Replacing side chains in a minibinder against a STAS domain

How do you cover a patch of protein that is both greasy and charged? Our site, on a STAS domain-containing protein from Streptosporangiales, mixes methionine, tyrosine and leucines with aspartates and arginines. A binder has to shield the nonpolar groups from water without stranding the charges.

Here is the target: MTTGRLRITETEVDSRVSVVTVGGDLDMDTCHLLQAALARARPRVAIDLAALTSADSYGLTVLLATHRHAQAAGGRALVCGTGDLMRALFRQRGLDRVLELRATLEEAVAELRAL

And here is our starting binder, 94 residues long: SFAKNVLEELKFLLKEGYYDIFIDALEILIDKVSKVISSSSSSSSFFSFSDSDLKLIKEQVEEFKNSDLSKVKDPEKLLKKIDKFLKVVDKKLN

Every structure and binding verdict you will meet comes from computation, not experiment. Each candidate is built from the best design so far and judged against it.

1. We begin in the binder's first helix with p.Phe2Leu, p.Glu9Arg, p.Phe12Tyr and p.Leu13Phe. On the target, Phe2 touches Met28, Glu9 meets Thr61 and pairs with Arg68, Phe12 covers Leu64, Arg68 and Val98, and Leu13 touches Thr61. In silico, affinity declines sharply. No reliable complex emerges, and we cannot blame any one replacement.

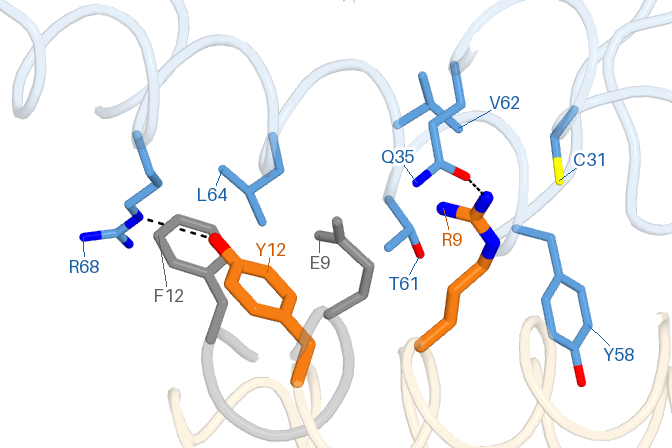
The replacements p.Glu9Arg and p.Phe12Tyr near target Thr61, Leu64 and Arg68, with old side chains gray, new ones orange and target residues blue. These views use one predicted model apiece and draw its polar contacts as dashes; the text follows the consensus of the predictions, so the two can differ.

2. Next is p.Tyr18Ser, in a binder loop. The tyrosine lies against target Leu64, Gly94, Leu95, Arg97 and Val98, hydrogen bonding to the Gly94 backbone. Our model estimates that this greatly diminishes binding. The binder's placement becomes uncertain, probably because serine is too small to cover that largely nonpolar patch.

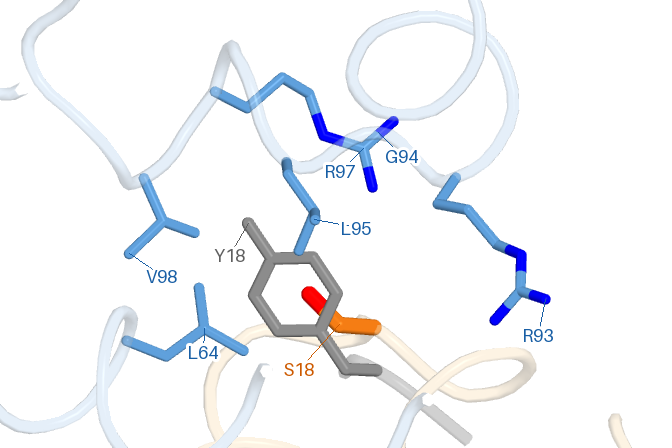
The replacement p.Tyr18Ser near target Leu64, Gly94 and Val98.

3. Now consider p.Leu13Tyr, where the binder's leucine rests on target Thr61. This likely makes a much looser binder. We get no dependable arrangement; perhaps the spot cannot accommodate a ring.

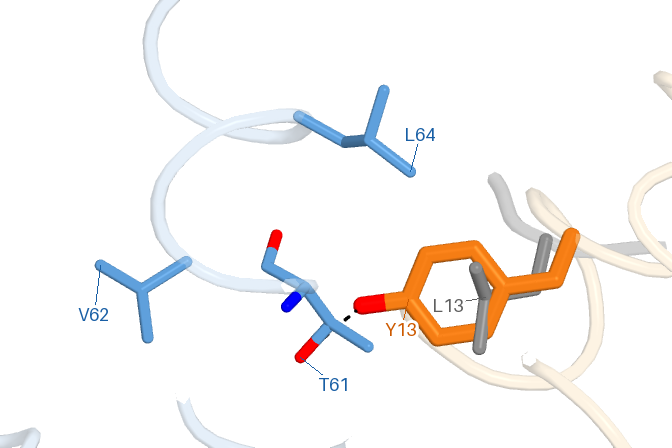
The replacement p.Leu13Tyr beside target Thr61, Val62 and Leu64.

4. With p.Tyr18Ile we revisit the loop tyrosine and its patch around target Leu64. Given this replacement, the model expects diminished binding. Isoleucine only grazes the target's Arg93, Gly94, Leu95, Arg97 and Val98. Binder Leu13 loses Thr61, although Phe2 and Val6 gain Tyr58, and Ile21 gains Leu95. A short, branched chain seems a poor stand-in for the ring.

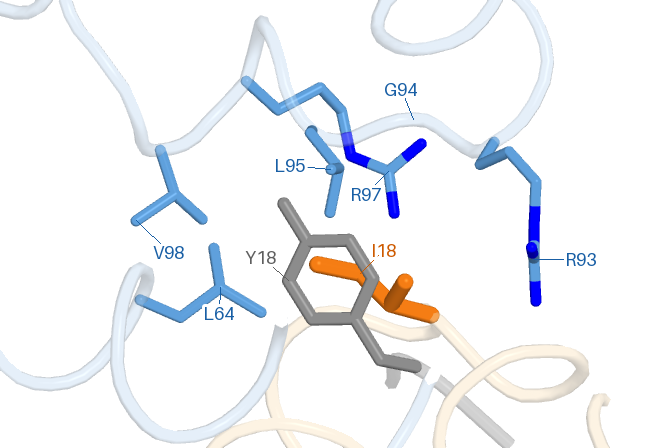
The replacement p.Tyr18Ile near target Gly94, Leu95 and Val98.

5. In the first helix, p.Val6Ala trims a valine that just brushes target Tyr58. Predicted binding comes out about equal, and the starting design stays. Alanine brushes the same ring, so there was presumably little to lose.

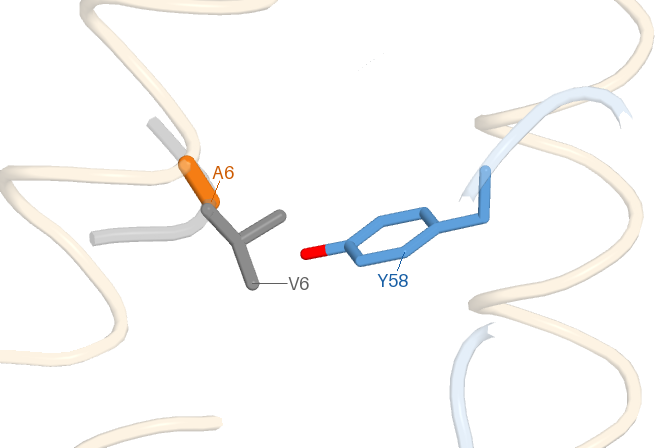
The replacement p.Val6Ala beside target Tyr58.

6. This candidate pairs p.Glu9Lys with p.Tyr18Phe. The glutamate touches target Thr61 and pairs with Arg68; the tyrosine bonds to the Gly94 backbone. In silico, affinity improves greatly, and both replacements go forward. Lys9 lies along target Cys31, Tyr58 and Thr61 and hydrogen bonds to Gln35, while Phe18 keeps Leu64 and Val98. Binder Val6 settles against Tyr58 and Phe12 adds Thr61 and Ala65, though Glu16 loses its backbone hydrogen bond with Arg97. Lysine's long carbon chain and polar tip plausibly suit this mixed surface, but the replacements share the credit.

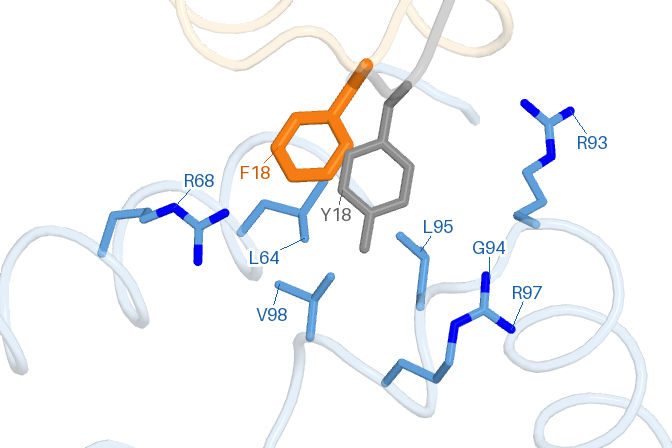
The replacement p.Tyr18Phe near target Leu64 and Val98.

7. We now combine p.Leu13His with p.Ala25Phe. Leu13 touches target Thr61, while Ala25, in the binder's second helix, sits against Tyr58 and shares a backbone hydrogen bond with it. Our model estimates a steep loss of binding. It cannot place the binder with confidence, and either new ring could be crowding the interface.

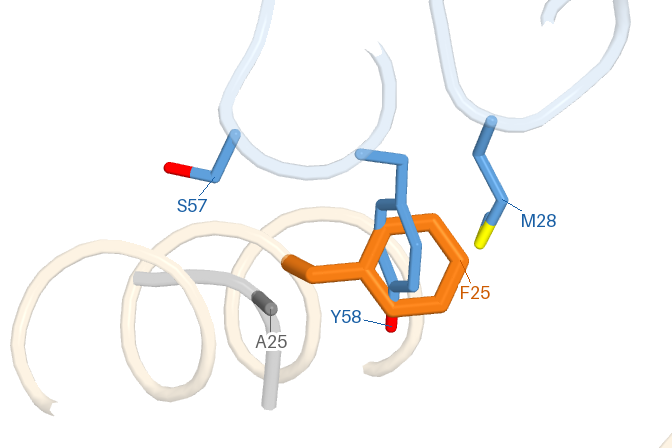
The replacement p.Ala25Phe, overlaid on the earlier pose near target Ser57 and Tyr58.

8. Take p.Glu8Leu, p.Phe18Tyr, p.Ile21Glu and p.Lys32Ala together. On the target, Glu8 grazes Gln35, Phe18 touches Leu64 and Val98, Ile21 meets Ser57, Arg93 and Leu95, and Lys32 touches Met28 and pairs with Asp29. The set likely makes a far looser binder, with no trustworthy geometry. Burying a charge at binder position 21 and removing the salt bridge are both suspects.

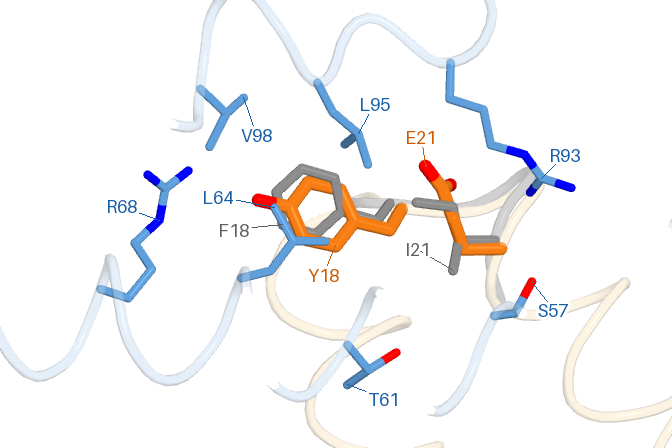
The replacements p.Ile21Glu and p.Phe18Tyr, overlaid on the earlier pose near target Leu64, Arg93 and Leu95.

9. Here we have p.Phe18Tyr, p.Ile21Leu, p.Glu59Lys and p.Phe85Val. Phe18 touches target Leu64 and Val98, and Ile21 touches Ser57, Arg93 and Leu95. The other two, in the binder's third and fourth helices, have no steady partner on the target. The model expects improved binding, so all four are kept. Tyr18 retains only Leu64, Leu21 retains Ser57 and Arg93, and binder Asp24 lets go of Ser57. Lys59 and Val85 make no lasting contact. These contacts do not explain the gain.

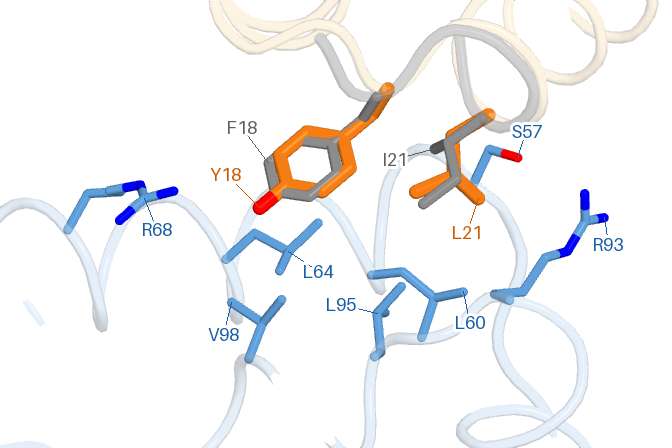
The replacements p.Ile21Leu and p.Phe18Tyr near target Ser57, Leu64 and Arg93.

10. What about p.Ala25Tyr, at the binder alanine nestled against target Tyr58? Predicted binding comes out much weaker. No convincing complex forms, which suggests that the helix approaches too closely here to admit a large side chain.

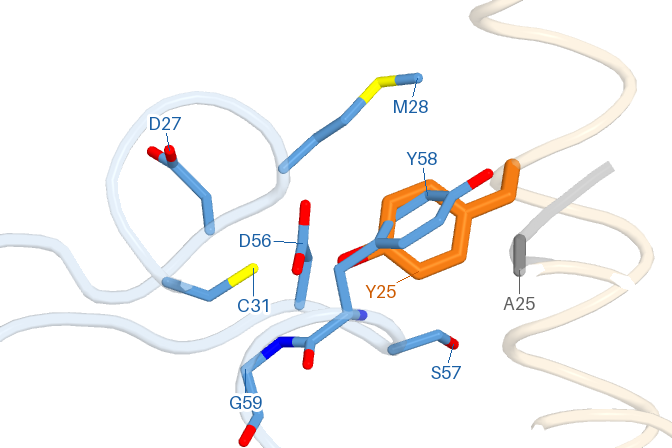
The replacement p.Ala25Tyr, overlaid on the earlier pose near target Ser57 and Tyr58.

11. Along the second helix come p.Asp20Val, p.Leu21Gln, p.Ala25Tyr and p.Lys32Val. On the target, Asp20 skims Arg93, Leu21 touches Ser57 and Arg93, Ala25 meets Tyr58, and Lys32 holds Met28 and Asp29. In silico, affinity falls steeply, and the binding mode is unresolved. The tyrosine did comparable harm alone, so we learn little about its companions.

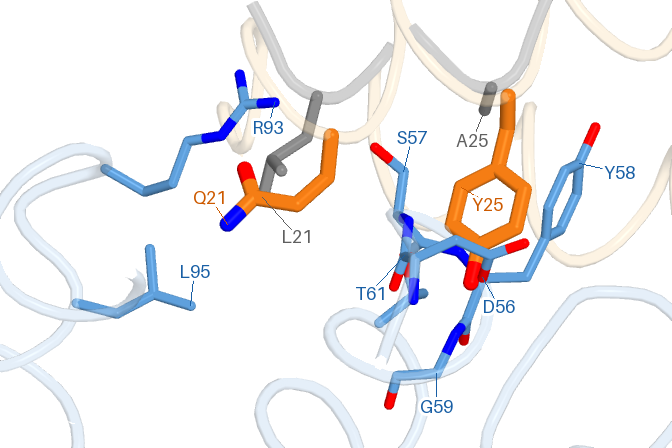
The replacements p.Leu21Gln and p.Ala25Tyr, overlaid on the earlier pose near target Ser57, Tyr58 and Arg93.

12. This candidate carries p.Val6Thr, p.Leu10Trp, p.Asp20Asn and p.Asp24Val. Val6 touches target Met28 and Tyr58, and first-helix Leu10 grazes Tyr58. Asp20 skims target Arg93, with which Asp24 forms a salt bridge. Our model estimates that binding drops heavily. It settles on no clear orientation. Removing both acids near the arginine may hurt, but so may tryptophan's bulk.

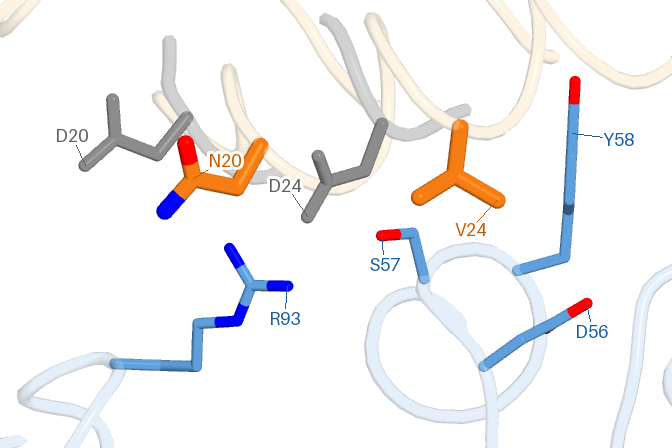
The replacements p.Asp24Val and p.Asp20Asn, overlaid on the earlier pose near target Ser57 and Arg93.

13. Next come p.Phe2Thr, p.Val6Tyr, p.Tyr18Gln and p.Leu26Met. Phe2 and Val6 share target Met28, Val6 also touches Tyr58, Tyr18 rests on Leu64, and second-helix Leu26 brushes Tyr58. The result is likely a much looser binder. Tyr6 keeps both partners, but Thr2, Gln18 and Met26 have no stable hold on the target. Giving up two aromatic contacts is a plausible cause.

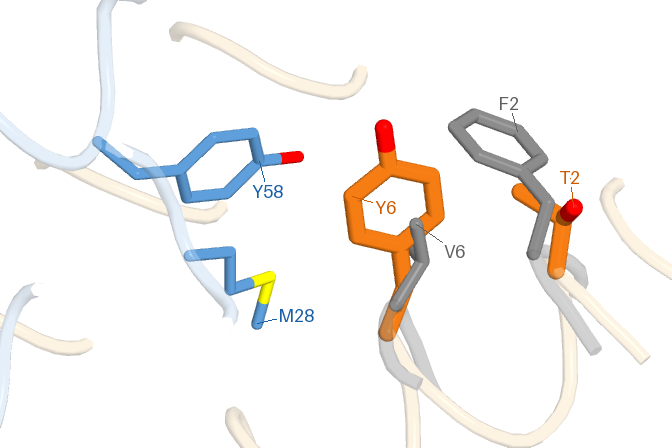
The replacements p.Val6Tyr and p.Phe2Thr near target Met28 and Tyr58, with the old binder overlaid on the new pose.

14. Now p.Ala25Gln puts a flexible, polar chain where alanine meets target Tyr58. Given this, the model expects greatly diminished binding. The complex is poorly defined, hinting that flexibility does not make up for extra size.

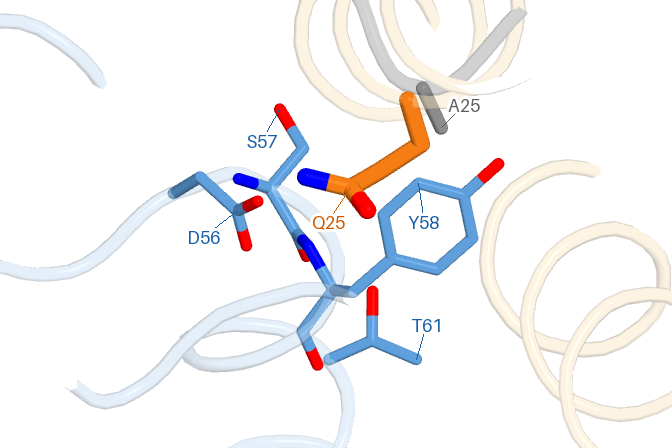
The replacement p.Ala25Gln, overlaid on the earlier pose near target Ser57 and Tyr58.

15. We also see p.Ala25Phe by itself, again facing target Tyr58. Predicted binding comes out far weaker. Phe25 still touches Tyr58, but the backbone hydrogen bond disappears, and binder Lys9 loses target Cys31. New hydrogen bonds from binder Tyr18 to Arg68 and Asp24 to Ser57 do not compensate. The ring probably forces the binder to shift.

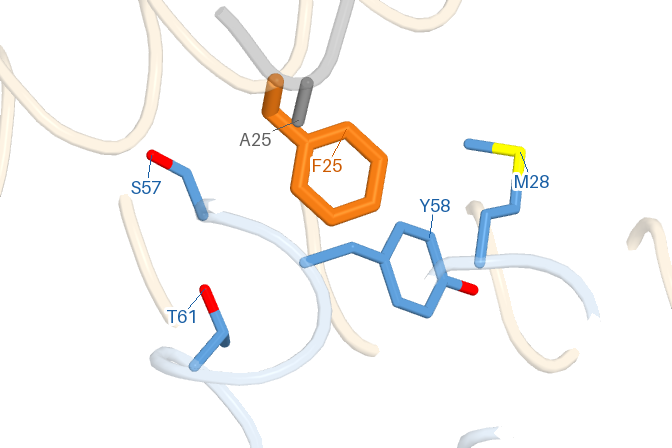
The replacement p.Ala25Phe near target Met28, Ser57 and Tyr58.

16. Consider p.Leu10Lys, p.Tyr18Phe, p.Ile30Asn and p.Pro75Phe. Leu10 grazes target Tyr58 and Tyr18 touches Leu64; Ile30 and Pro75, in the second and fourth helices, lack steady target contacts. In silico, affinity declines severely, leaving no credible complex. Phe18 served in an earlier best design, so suspicion falls on the others, which might disturb the binder's own fold.

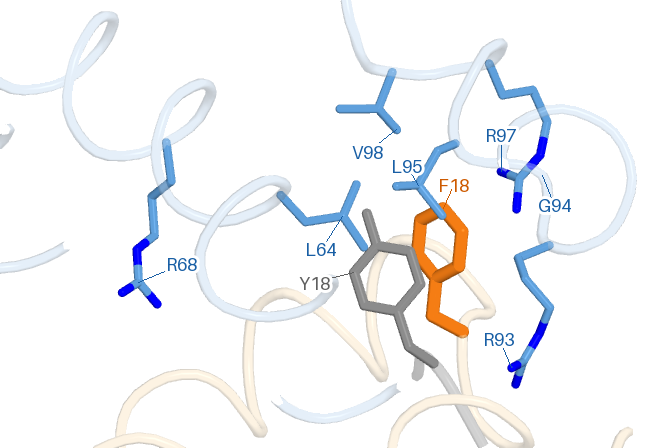
The replacement p.Tyr18Phe near target Leu64, Arg68 and Val98.

17. Another set is p.Phe2Pro, p.Leu10Glu, p.Phe12Tyr and p.Leu29Asp. Phe2 and second-helix Leu29 touch target Met28, Leu10 grazes Tyr58, and Phe12 spans Thr61, Leu64, Ala65 and Arg68. Our model estimates much reduced binding and cannot dock the candidate reliably. Two new acids at nonpolar positions could be responsible, though neither is tested alone.

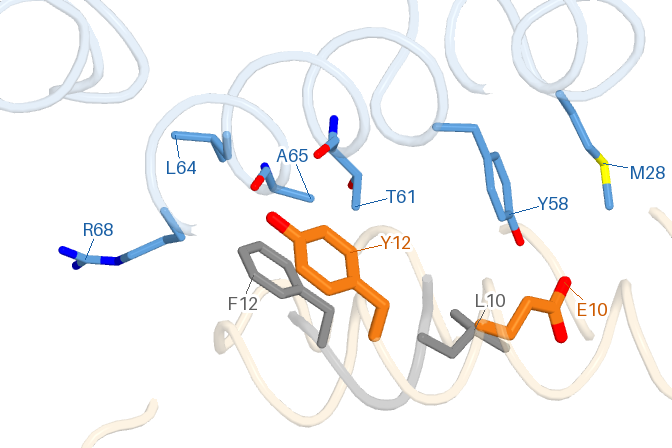
The replacements p.Phe12Tyr and p.Leu10Glu, overlaid on the earlier pose near target Tyr58, Leu64 and Arg68.

18. With p.Leu10Met we change only the leucine that skims target Tyr58. This likely makes a tighter binder, and it becomes the best design so far. Met10 now rests properly against the ring. Methionine is still nonpolar, but longer and unbranched, which probably lets it close the gap.

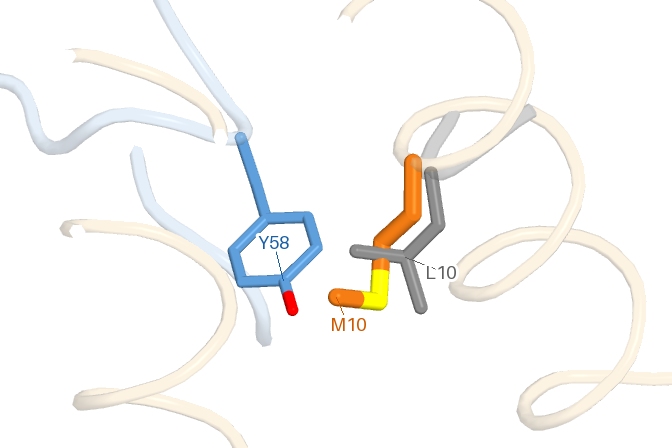
The replacement p.Leu10Met beside target Tyr58.

19. This candidate joins p.Ala25Gln, against target Tyr58, with p.Lys71Asn, in a loop lacking steady target contact. The model expects greatly diminished binding. Gln25 keeps the Tyr58 interactions and hydrogen bonds to target Thr61 and the Ser57 backbone. Binder Leu21 gains Leu60 and Leu95, while Asn71 stays unengaged. But binder Val6 loses Met28, and Lys9 and Met10 both lose Tyr58. Glutamine seems to win its contacts by displacing the first helix.

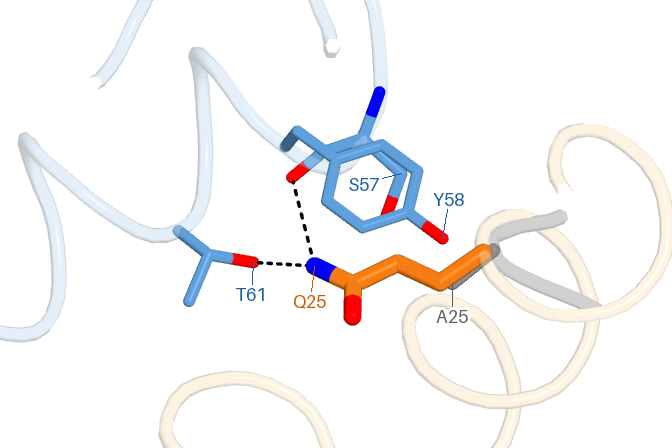
The replacement p.Ala25Gln near target Ser57, Tyr58 and Thr61.

The best design overall is therefore candidate 18: SFAKNVLEKMKFLLKEGYYDLFIDALEILIDKVSKVISSSSSSSSFFSFSDSDLKLIKKQVEEFKNSDLSKVKDPEKLLKKIDKVLKVVDKKLN

It carries p.Glu9Lys, p.Leu10Met, p.Ile21Leu, p.Glu59Lys and p.Phe85Val, with tyrosine restored at position 18. Its interface is confidently modelled, and it is predicted to bind far better than the start.

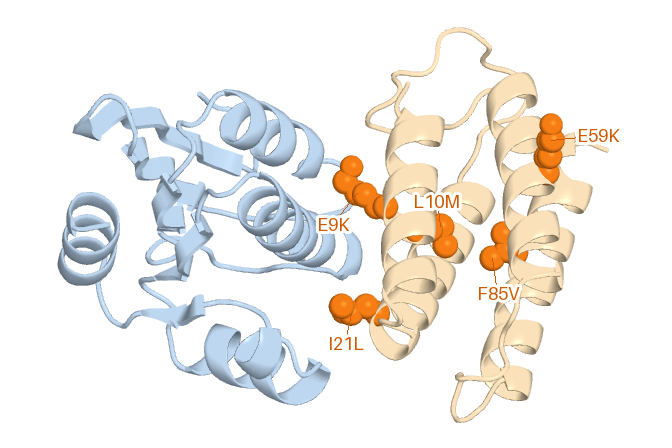
The final complex, with the target pale blue, the binder pale orange and side chains that differ from the start as orange spheres.

So what does this target want? The predictions favor nonpolar cover for its Met28 and Tyr58, supplied by binder Phe2, Val6, Met10, Ile28 and Leu29, with methionine preferred over leucine at 10. They favor a small residue at binder position 25, where phenylalanine, tyrosine and glutamine all fare far worse than alanine.

Along the target helix bearing Thr61 and Leu64, the favored designs have Phe12, Leu13 and an aromatic ring at 18. Binder Lys9 reaches across to target Gln35, and position 21 holds leucine or isoleucine beside target Arg93. Around these, binder Glu16, Asp24 and Lys32 pair with target Arg68, Arg93 and Asp29, although none of those salt bridges is tested alone.

The predictions argue against bulk at binder position 25, rings at 13 and losing the ring at 18. More tentatively, since those replacements came in groups, they also argue against polar side chains at 10, 21 and 29.